Mutating a nanobody against an RNase H type-1 domain-containing protein

The target is an RNase H type-1 domain-containing protein from Brassiceae.

Target sequence: MPNDLGVPKQWTPPTPGLVKCNFHAIWRNNRYHSGGAWITRNHMGAVGMHTRDAFAPSPDKLLAEMECLLWVLRSLRDLRLEEVSIGTDSSSLLEAIKNPSRWPRYRGFLSQIAAVCTEFEVIAFEVESSESNQVARKIAKSVLRDGRFQSHLAMGGPSWLHDLIRTEVTIVNS

Starting nanobody, numbered sequentially along the chain: DVQLVESGGGLVQPGGSLRLSCAASESISSRYNMAWYRQGPGEQRELVAVIFSSISPRYADSVKGRFTISRDNAKNMVYLLMSNLRPEDTAVYYCNRILPSPWGQGTQVTVSS

Predicted structure:
């Protein structure tokens, strides 16, 4: 049933040829560090890479989400991933990207996001639900646990999420 | 491997309008970002406009509000509607996917009184 035409309930793979990057920004308040995480998967659901990072405190959640998205896009560009799909569960972020003139307070960040998007052959944005973005959300939440850490790019998925990642692929293929 | 052919250029007076067309030799999926570039005499090629699949088009500051990029996927065409043209818009205009090469021959736009 296509009853969630704009908001999937399960993780969905990208079309063949694209790499899908799911990301999530984590923000609690304007005094704590914010952060984010991203994970790439191909059309078979096989994980390419993932990472997480912490950022300076951000005044509000939407700015934290935009900062995180810029970090994601620049990371994917630096990895030479030219054909990507970006999955996010932030409807406010997606609306801002689609209609940037309606968000003058965020114009600087939105302009930077659009500029980096020009460096991809293919870039599409997909809406996620909390259910379809669980892996990215869980990785991002782990940033709040760790006050100080070294961020690094990792091949494959985090081992502590192996079962969730396998389940998401199994459900898609069933 | 896709060839792109630009057309619609010409001589126009300041304040005039032109519509450039870009025909692809094969179907290009609407997911691909497409762009118009221009190169003035003795200048580097510069990005003028980009059309994306799912977000608003982006324009160079020098053309915002005057130019409009669009695409017709059924006809396999990309367009650049240029309004209120100025002498500094004089250039050879190229369309391409975001990554360079191969370039078409372009279409000359000359804005002169």
């Amino acid at each position: 049933m296509p009853n969630d035409l704009g908001v999937p309930k399960q993780w969905t793979p990208p079309t063949p040829g694209l790499v899908k990057c799911n990301f999530h920004a984590i923000w609690r308040n304007n005094r704590y560090h914010s952060g984010g995480a991203w994970i790439t998967r191909n059309h078979m659901g096989a994980v390419g890479m993932h990472t997480r990072d912490a950022f300076a405190p951000s005044p509000d959640k939407l700015l934290a989400e935009m900062e995180c998205l810029l970090w994601v896009l620049r990371s994917l560009r630096d990895l030479r991933l030219e054909e990507v799909s970006i999955g996010t569960d932030s409807s406010s972020l997606l609306e801002a990207i689609k209609n940037p003139s309606r968000w003058p307070r965020y114009r600087g960040f939105l302009s930077q996001i659009a500029a980096v998007c020009t460096e991809f052959e293919v870039i599409a944005f997909e809406v996620e639900s909390s259910e379809s973005n669980q892996v990215a959300r869980k990785i991002a939440k782990s940033v709040l646990r760790d006050g100080r850490f070294q961020s690094h790019l990792a091949m494959g998925g985090p081992s502590w999420l192996h079962d969730l990642i396998r389940t998401e692929v199994t459900i898609v293929n069933s | 491997d896709v060839q792109l052919v630009e057309s619609g250029g010409g001589l126009v007076q300041p304040g005039g309008s032109l519509r450039l067309s870009c025909a692809a030799s094969e179907s290009i999926s609407s997911r691909y970002n497409m762009a118009w570039y221009r190169q003035g005499p003795g200048e580097q090629r510069e990005l003028v406009a980009v059309i994306f699949s799912s977000i608003s088009p982006r324009y160079a500051d020098s053309v915002k509000g005057r130019f409009t990029i669009s695409r017709d996927n059924a006809k396999n065409m990309v367009y650049l509607l240029m309004s209120n043209l100025r002498p500094e818009d004089t250039a050879v205009y190229y369309c391409n996917r975001i990554l360079p090469s191969p370039w078409g021959q372009g279409t000359q736009v000359t804005v002169s009184s």

All structures and effects on binding described here are computed, and none has been tested by experiment.

Trial 1. What is the net effect on binding of mutating the binder's arginine 97 to leucine?

Prediction: A large net loss. Arg97, in CDR3, lies against the target's Glu121 and forms a salt bridge with it. Leucine cannot pair with that charge, which probably explains the loss, though the variant cannot be placed reliably on the target. The starting design remains the current lead.

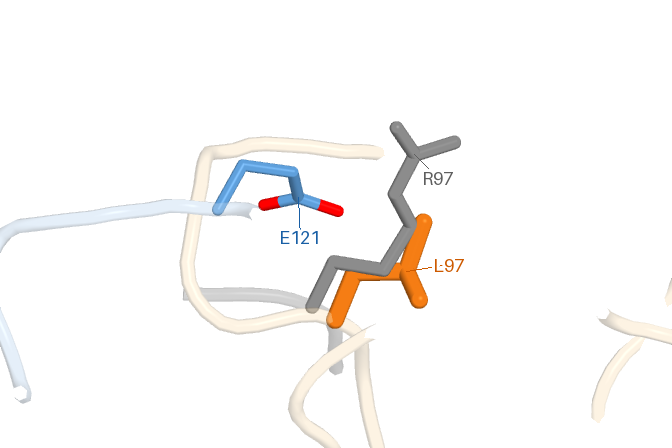
Arginine 97 to leucine beside Glu121, with the old side chain gray, the new one orange and target residues blue. Only one of the repeated predictions is pictured each time, with dashes for its possible hydrogen bonds; the text follows the consensus of the predictions, so the two can differ.

Trial 2. Would mutating leucine 99 to lysine loosen the binder's grip?

Prediction: No, its grip stays about the same. Leu99, in CDR3, touches the target's Glu82 and Glu121, and its backbone hydrogen-bonds to Glu121. Lysine trades that bond for a salt bridge with Glu82, apparently an even exchange. Leu99 stays.

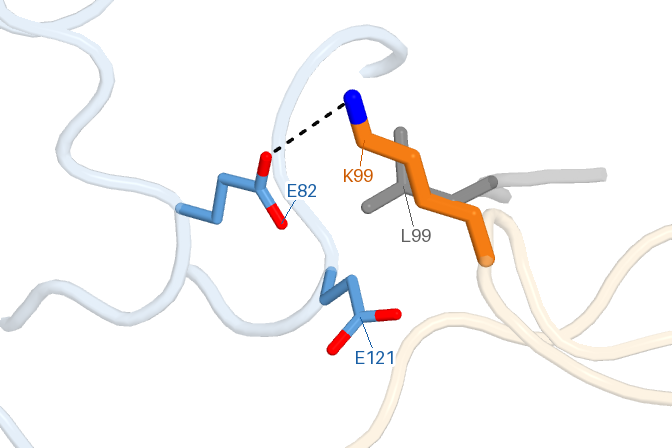
Leucine 99 to lysine, with target Glu82 and Glu121.

Trial 3. Does arginine 58 to lysine compromise binding relative to the current lead?

Prediction: No, it roughly matches it. Arg58, in CDR2, hydrogen-bonds to the target's Ser111 and rests on the helix at Ala114 and Ala115. Lysine keeps the alanine contacts and adds Thr118 but loses the Ser111 bonds, suggesting that they are dispensable. The mutation is not kept.

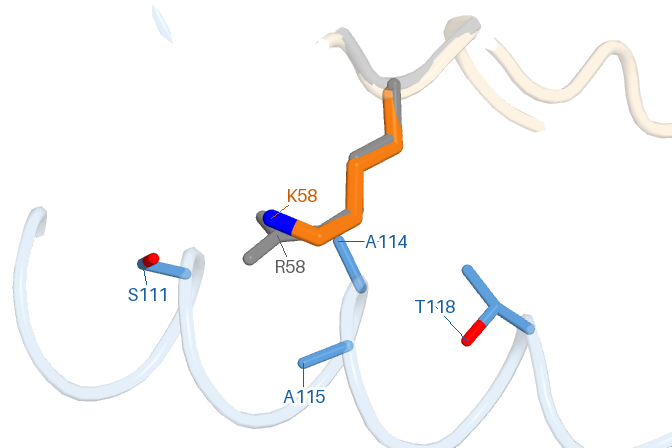
Arginine 58 to lysine, with target Ser111, Ala114, Ala115 and Thr118.

Trial 4. Would passing over the binder mutation proline 100 to lysine mean missing a better design?

Prediction: Yes, it binds better. The proline, in CDR3, has no lasting contact with the target, whereas lysine reaches the target's Glu121 and forms a salt bridge. That pairing seems to outweigh the loss of an Arg58 hydrogen bond to target Ser111 and of Leu99's packing against target Glu82 and Glu121. This variant becomes the current lead.

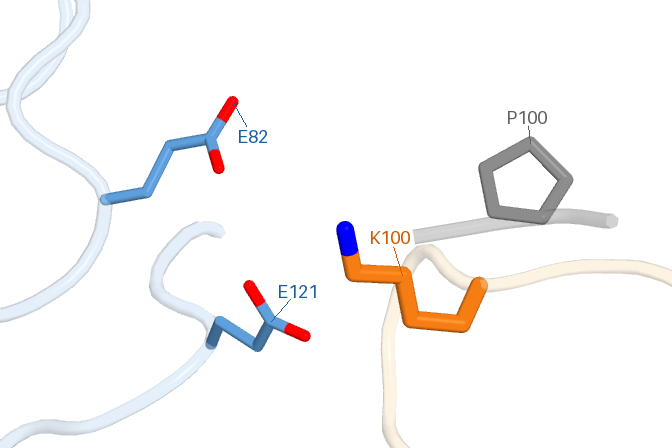
Proline 100 to lysine, with target Glu82 and Glu121.

Trial 5. If only improvements are worth making, does serine 53 to lysine with isoleucine 98 to valine qualify?

Prediction: It doesn't; binding drops sharply. Ser53, in CDR2, hydrogen-bonds to the backbone of target Ile123, which lysine only grazes. In CDR3, Ile98 packs against target Thr118, while the shorter valine merely brushes that area. Either mutation could be responsible, and neither is kept.

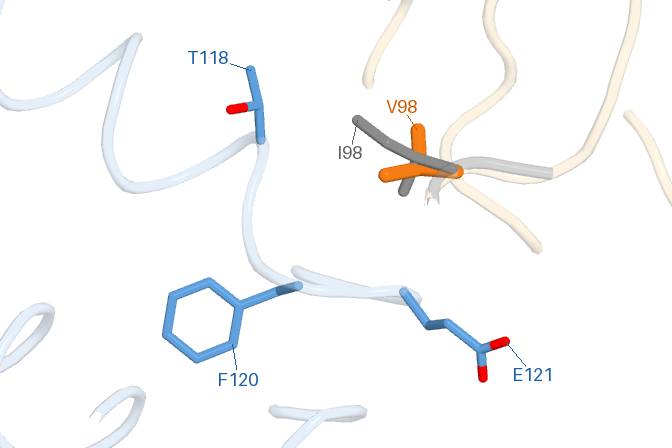
Isoleucine 98 to valine, with target Thr118, Phe120 and Glu121.

Trial 6. What is the net effect of serine 53 to glutamate together with serine 54 to glycine?

Prediction: A large net loss in binding. These CDR2 serines hydrogen-bond to the backbone of a target strand, at Ile123 and Phe125 respectively. Removing both hydroxyls may release the loop from the strand, but the model offers no dependable arrangement to inspect. Both serines stay.

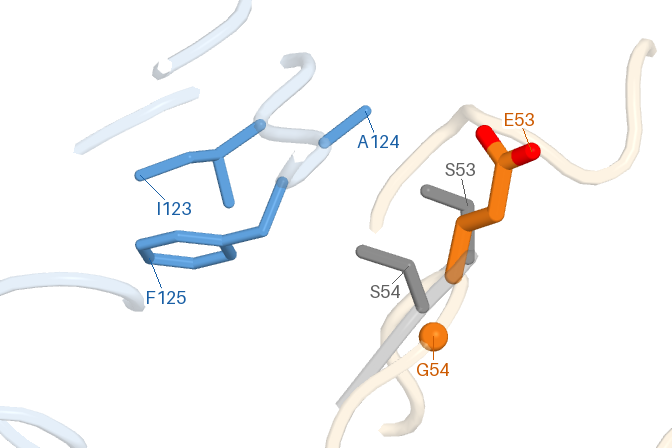
Serine 53 to glutamate and serine 54 to glycine, with target Ile123, Ala124 and Phe125.

Trial 7. Would the binder lose grip with asparagine 33 to tyrosine and isoleucine 55 to proline?

Prediction: Yes, its grip loosens greatly. Asn33, in CDR1, hydrogen-bonds to the target backbone at Phe120 and Glu121, and Ile55, in CDR2, sits against the target's hydrophobic Ile97, Cys117 and Phe125. Tyrosine may be too bulky, or proline may distort its loop, but the variant's placement is too uncertain to tell. The pair is discarded.

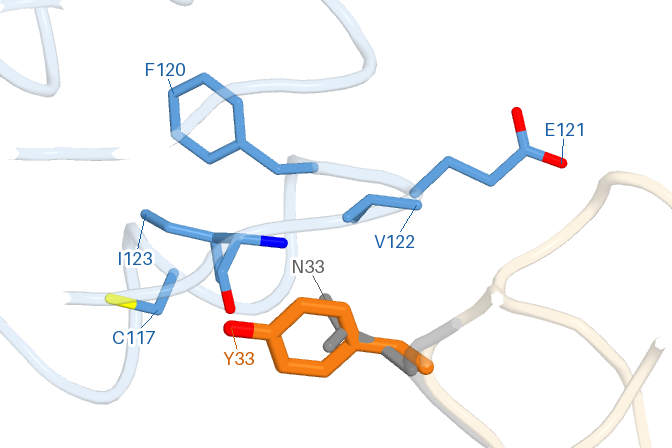
Asparagine 33 to tyrosine, overlaid on the earlier design's pose, with target Phe120, Glu121 and Val122.

Trial 8. Does tyrosine 32 to phenylalanine with serine 53 to threonine compromise binding?

Prediction: Yes, severely. Tyr32, in CDR1, lies against target Glu121 and Val122, and Ser53 bonds to the backbone of target Ile123. Both mutations look conservative, one removing a hydroxyl and the other adding a methyl group, yet no trustworthy complex emerges to explain the loss. The current lead is unchanged.

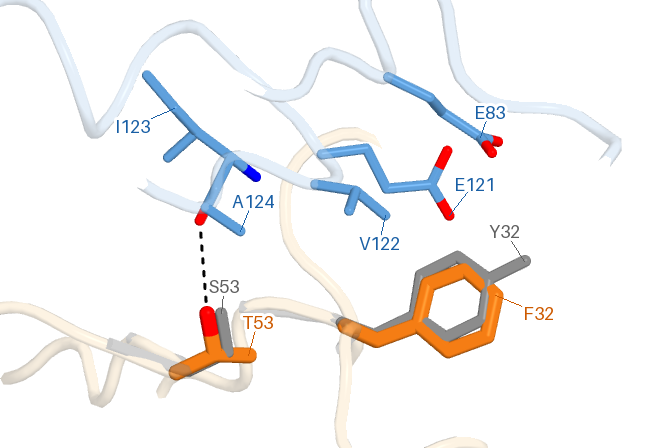
Tyrosine 32 to phenylalanine and serine 53 to threonine, with target Glu121, Val122 and Ile123.

Trial 9. Would dropping leucine 99 to glutamate from consideration mean missing a better binder?

Prediction: No, drop it; binding declines. In the current lead, Leu99 touches target Glu119 and Phe120. Glutamate finds no stable partner, Ile98 leaves target Thr118, and Lys100 loses its salt bridge with target Glu121. The cost may come from unsettling these CDR3 neighbors more than from anything position 99 itself requires.

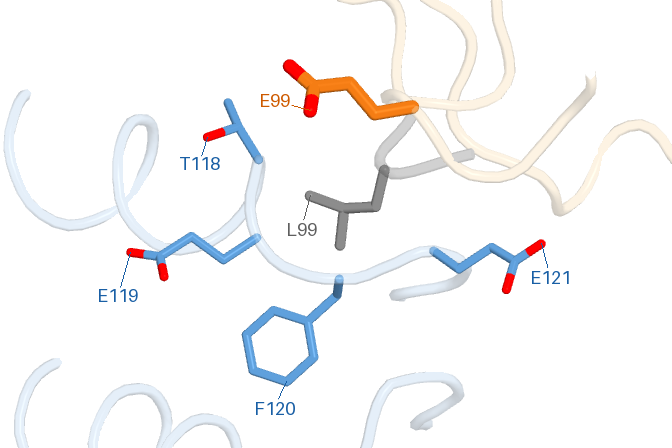
Leucine 99 to glutamate, with target Thr118, Glu119, Phe120 and Glu121.

Trial 10. Does serine 54 to glutamine with isoleucine 98 to arginine qualify as an improvement?

Prediction: It qualifies; binding goes up. Gln54 keeps the hydrogen bond to the backbone of target Phe125 and adds packing against Ala124 and Phe125. Arg98 still touches target Thr118 and now hydrogen-bonds to its backbone. The reach of these long polar side chains may outweigh the loss of Ser53's hydrogen bond and Lys100's salt bridge, though neither mutation can be credited alone. Both join the current lead.

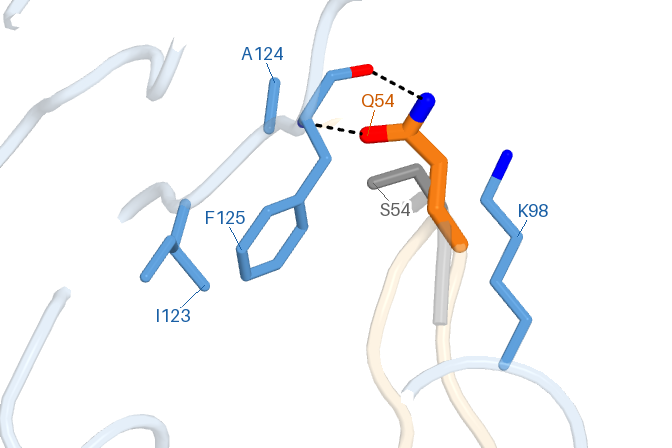
Serine 54 to glutamine, with target Ile123, Ala124 and Phe125.

Trial 11. What is the net effect of mutating leucine 99 to isoleucine?

Prediction: Essentially no net effect on binding. Isoleucine keeps the contacts with target Glu82 and Glu121, adds Phe120, and hydrogen-bonds through its backbone to Glu121. The binder's Lys100 loses contact with Glu121, perhaps offsetting these gains. Leu99 stays.

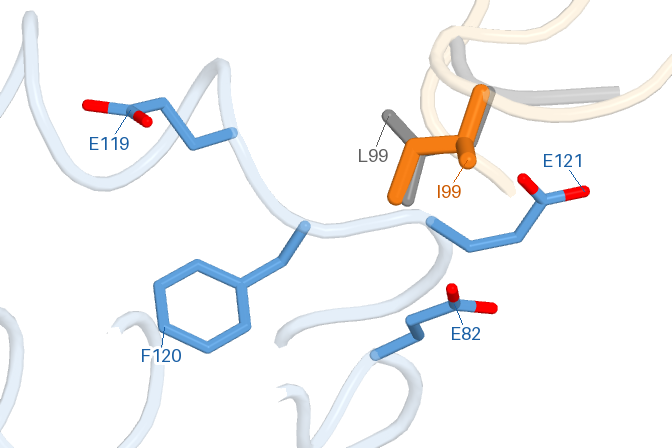
Leucine 99 to isoleucine, with target Glu82, Phe120 and Glu121.

Trial 12. Would arginine 31 to lysine with arginine 58 to lysine loosen the binder's grip?

Prediction: Yes, by a wide margin. Lys31, in CDR1, touches target Val122 just as arginine does, and Lys58 again gives up the bonds to target Ser111. Lys58 alone is harmless in trial 3, which casts suspicion on position 31 or the combination, but that trial uses an earlier design and the contacts do not explain so large a loss. Neither mutation is kept.

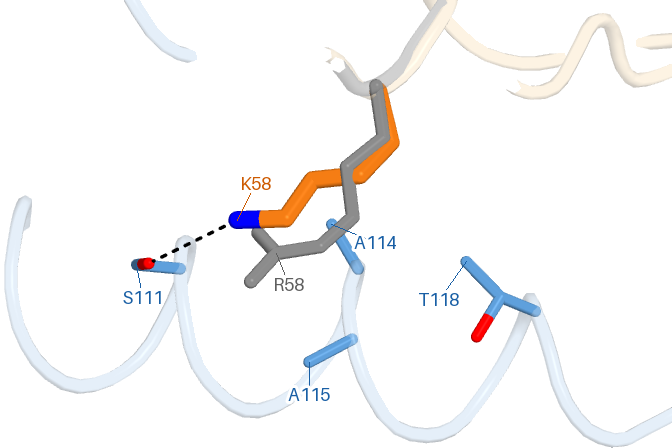
Arginine 58 to lysine, with target Ser111, Ala114, Ala115 and Thr118.

Trial 13. Does serine 29 to leucine compromise binding relative to the current lead?

Prediction: Yes, it does. Neither residue makes lasting contact with the target from this CDR1 position, so the contacts offer no explanation. Ser29 stays.

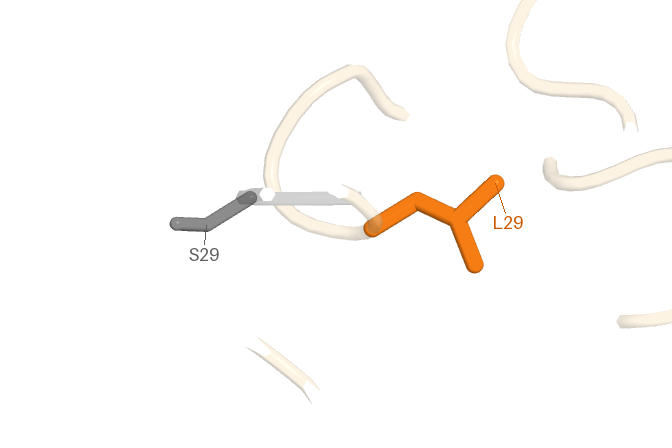
Serine 29 to leucine, with no target residue near enough to show.

Trial 14. Would skipping arginine 58 to tryptophan mean missing a better binder?

Prediction: Yes, keep it; it binds better. Tryptophan gives up the hydrogen bonds to target Ser111 while still covering Ala114, Ala115 and Thr118. Lysine touches the same residues without benefit, so the gain probably comes from laying a broad, largely nonpolar ring over these small helix side chains. Trp58 joins the current lead.

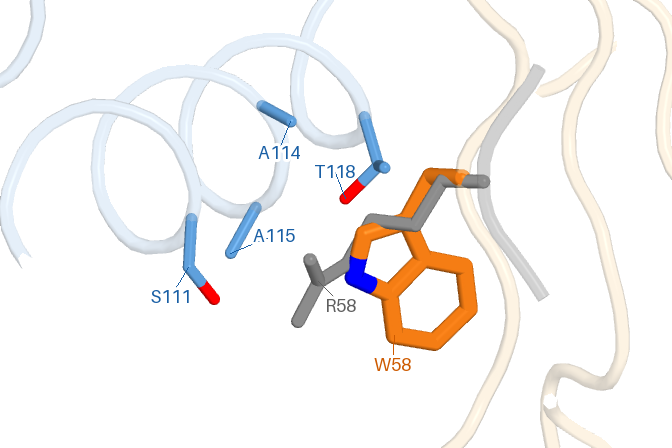
Arginine 58 to tryptophan, with target Ser111, Ala114, Ala115 and Thr118.

Trial 15. With room only for variants that improve binding, does leucine 99 to tyrosine qualify?

Prediction: It doesn't; binding is about flat. Leu99 now touches target Glu82 and Glu121 and bonds through its backbone to Glu121. Tyrosine maintains none of this, which suggests that these contacts contribute little. Leu99 stays.

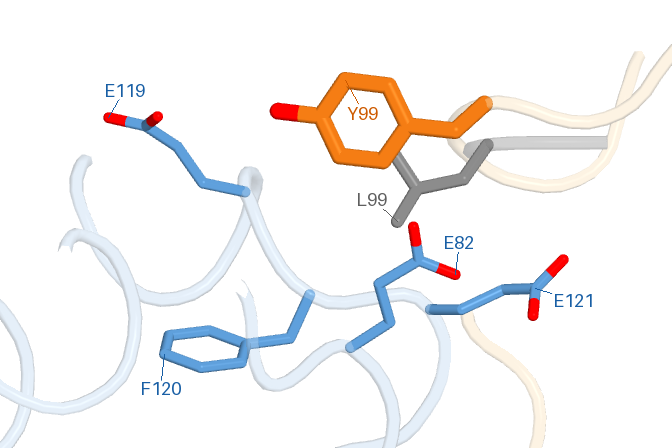
Leucine 99 to tyrosine, with target Glu82, Glu119, Phe120 and Glu121.

Trial 16. What is the net effect of valine 50 to serine together with phenylalanine 52 to histidine?

Prediction: A large net loss in binding. In CDR2, Val50 meets target Thr118, and Phe52 spans target Cys117, Thr118 and Ile123. Serine hardly reaches Thr118, while histidine keeps only Ile123, adding a hydrogen bond to its backbone. The binder's Asn33 also loses its hold on target Glu121. The new hydrogen bonds, here and in CDR1, apparently cannot replace the lost hydrophobic packing. Both mutations are discarded.

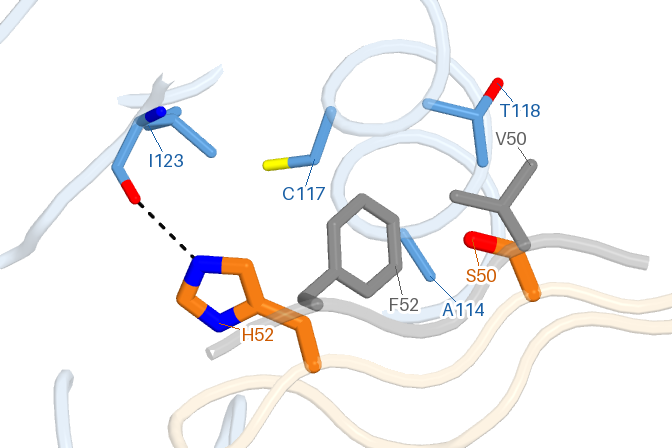
Valine 50 to serine and phenylalanine 52 to histidine, with target Cys117, Thr118 and Ile123.

Trial 17. Would the binder lose grip with arginine 31 to leucine and phenylalanine 52 to histidine?

Prediction: Yes, its grip loosens. Position 31 shifts from target Val122 to Ala124 and makes a backbone bond with Ile123. His52 again bonds to target Ile123 but leaves Cys117 and Thr118. This recurring loss suggests that phenylalanine suits the site better, although histidine is never tested alone. The current lead stands.

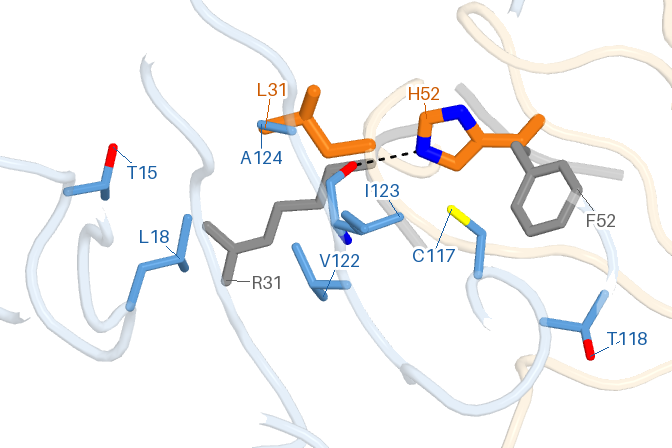
Arginine 31 to leucine and phenylalanine 52 to histidine, with target Cys117, Thr118, Val122, Ile123 and Ala124.

Trial 18. Does leucine 99 to aspartate compromise binding?

Prediction: No, it roughly matches the current lead. Aspartate loses leucine's contacts with target Glu82 and Glu121, but the binder's Arg98 gains a salt bridge with Glu82 and touches target Glu119. That compensation, unavailable with Ile98 in trial 9, may explain why an acidic residue is tolerated here. Leu99 stays.

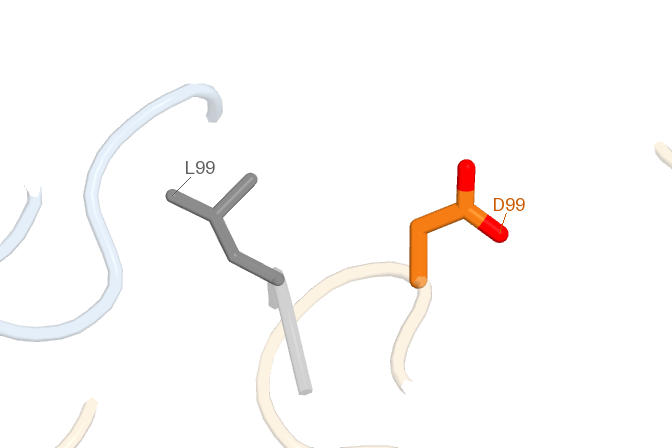
Leucine 99 to aspartate, with the old binder overlaid on the new pose and no target residue near enough to show.

The best design overall comes from trial 14 and is predicted to bind far better than the start, with a confidently modeled interface. It carries serine 54 to glutamine, arginine 58 to tryptophan, isoleucine 98 to arginine and proline 100 to lysine.

Final sequence: DVQLVESGGGLVQPGGSLRLSCAASESISSRYNMAWYRQGPGEQRELVAVIFSQISPWYADSVKGRFTISRDNAKNMVYLLMSNLRPEDTAVYYCNRRLKSPWGQGTQVTVSS

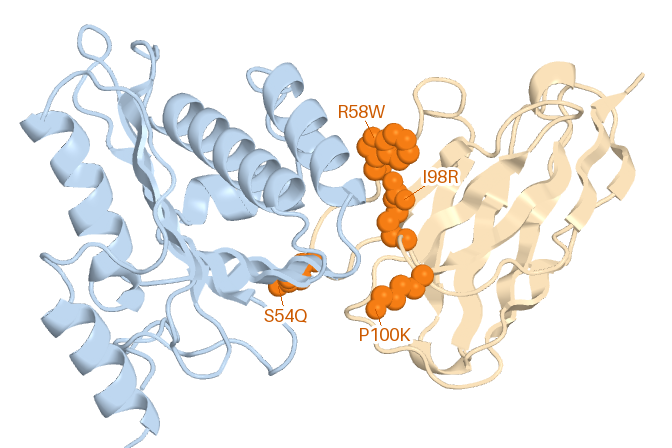
The final complex, with the target pale blue, the binder pale orange and the mutated side chains as orange spheres.

The predictions favor a binder that covers the target's helix from Ala114 to Thr118, and the neighboring Ile123 and Phe125, with hydrophobic and aromatic side chains: Val50, Phe52, Ile55 and Trp58. Around these, they favor polar residues that hydrogen-bond to the target backbone, as Asn33, Gln54, Ser56 and Arg98 do. At the target's Glu121 and Val122, they favor keeping Arg31, Tyr32 and especially the positive charge of Arg97. Lysine is preferred to proline at binder position 100, although its salt bridge does not persist in the final model, and position 99 accepts varied side chains without gain.

The predictions disfavor leucine at binder positions 97 and 29, and glutamate at 99 alongside Ile98. On the less certain evidence of paired mutations, they also weigh against making positions 50 and 52 polar, enlarging Ser53, or replacing Arg31, Tyr32, Asn33 or Ile55.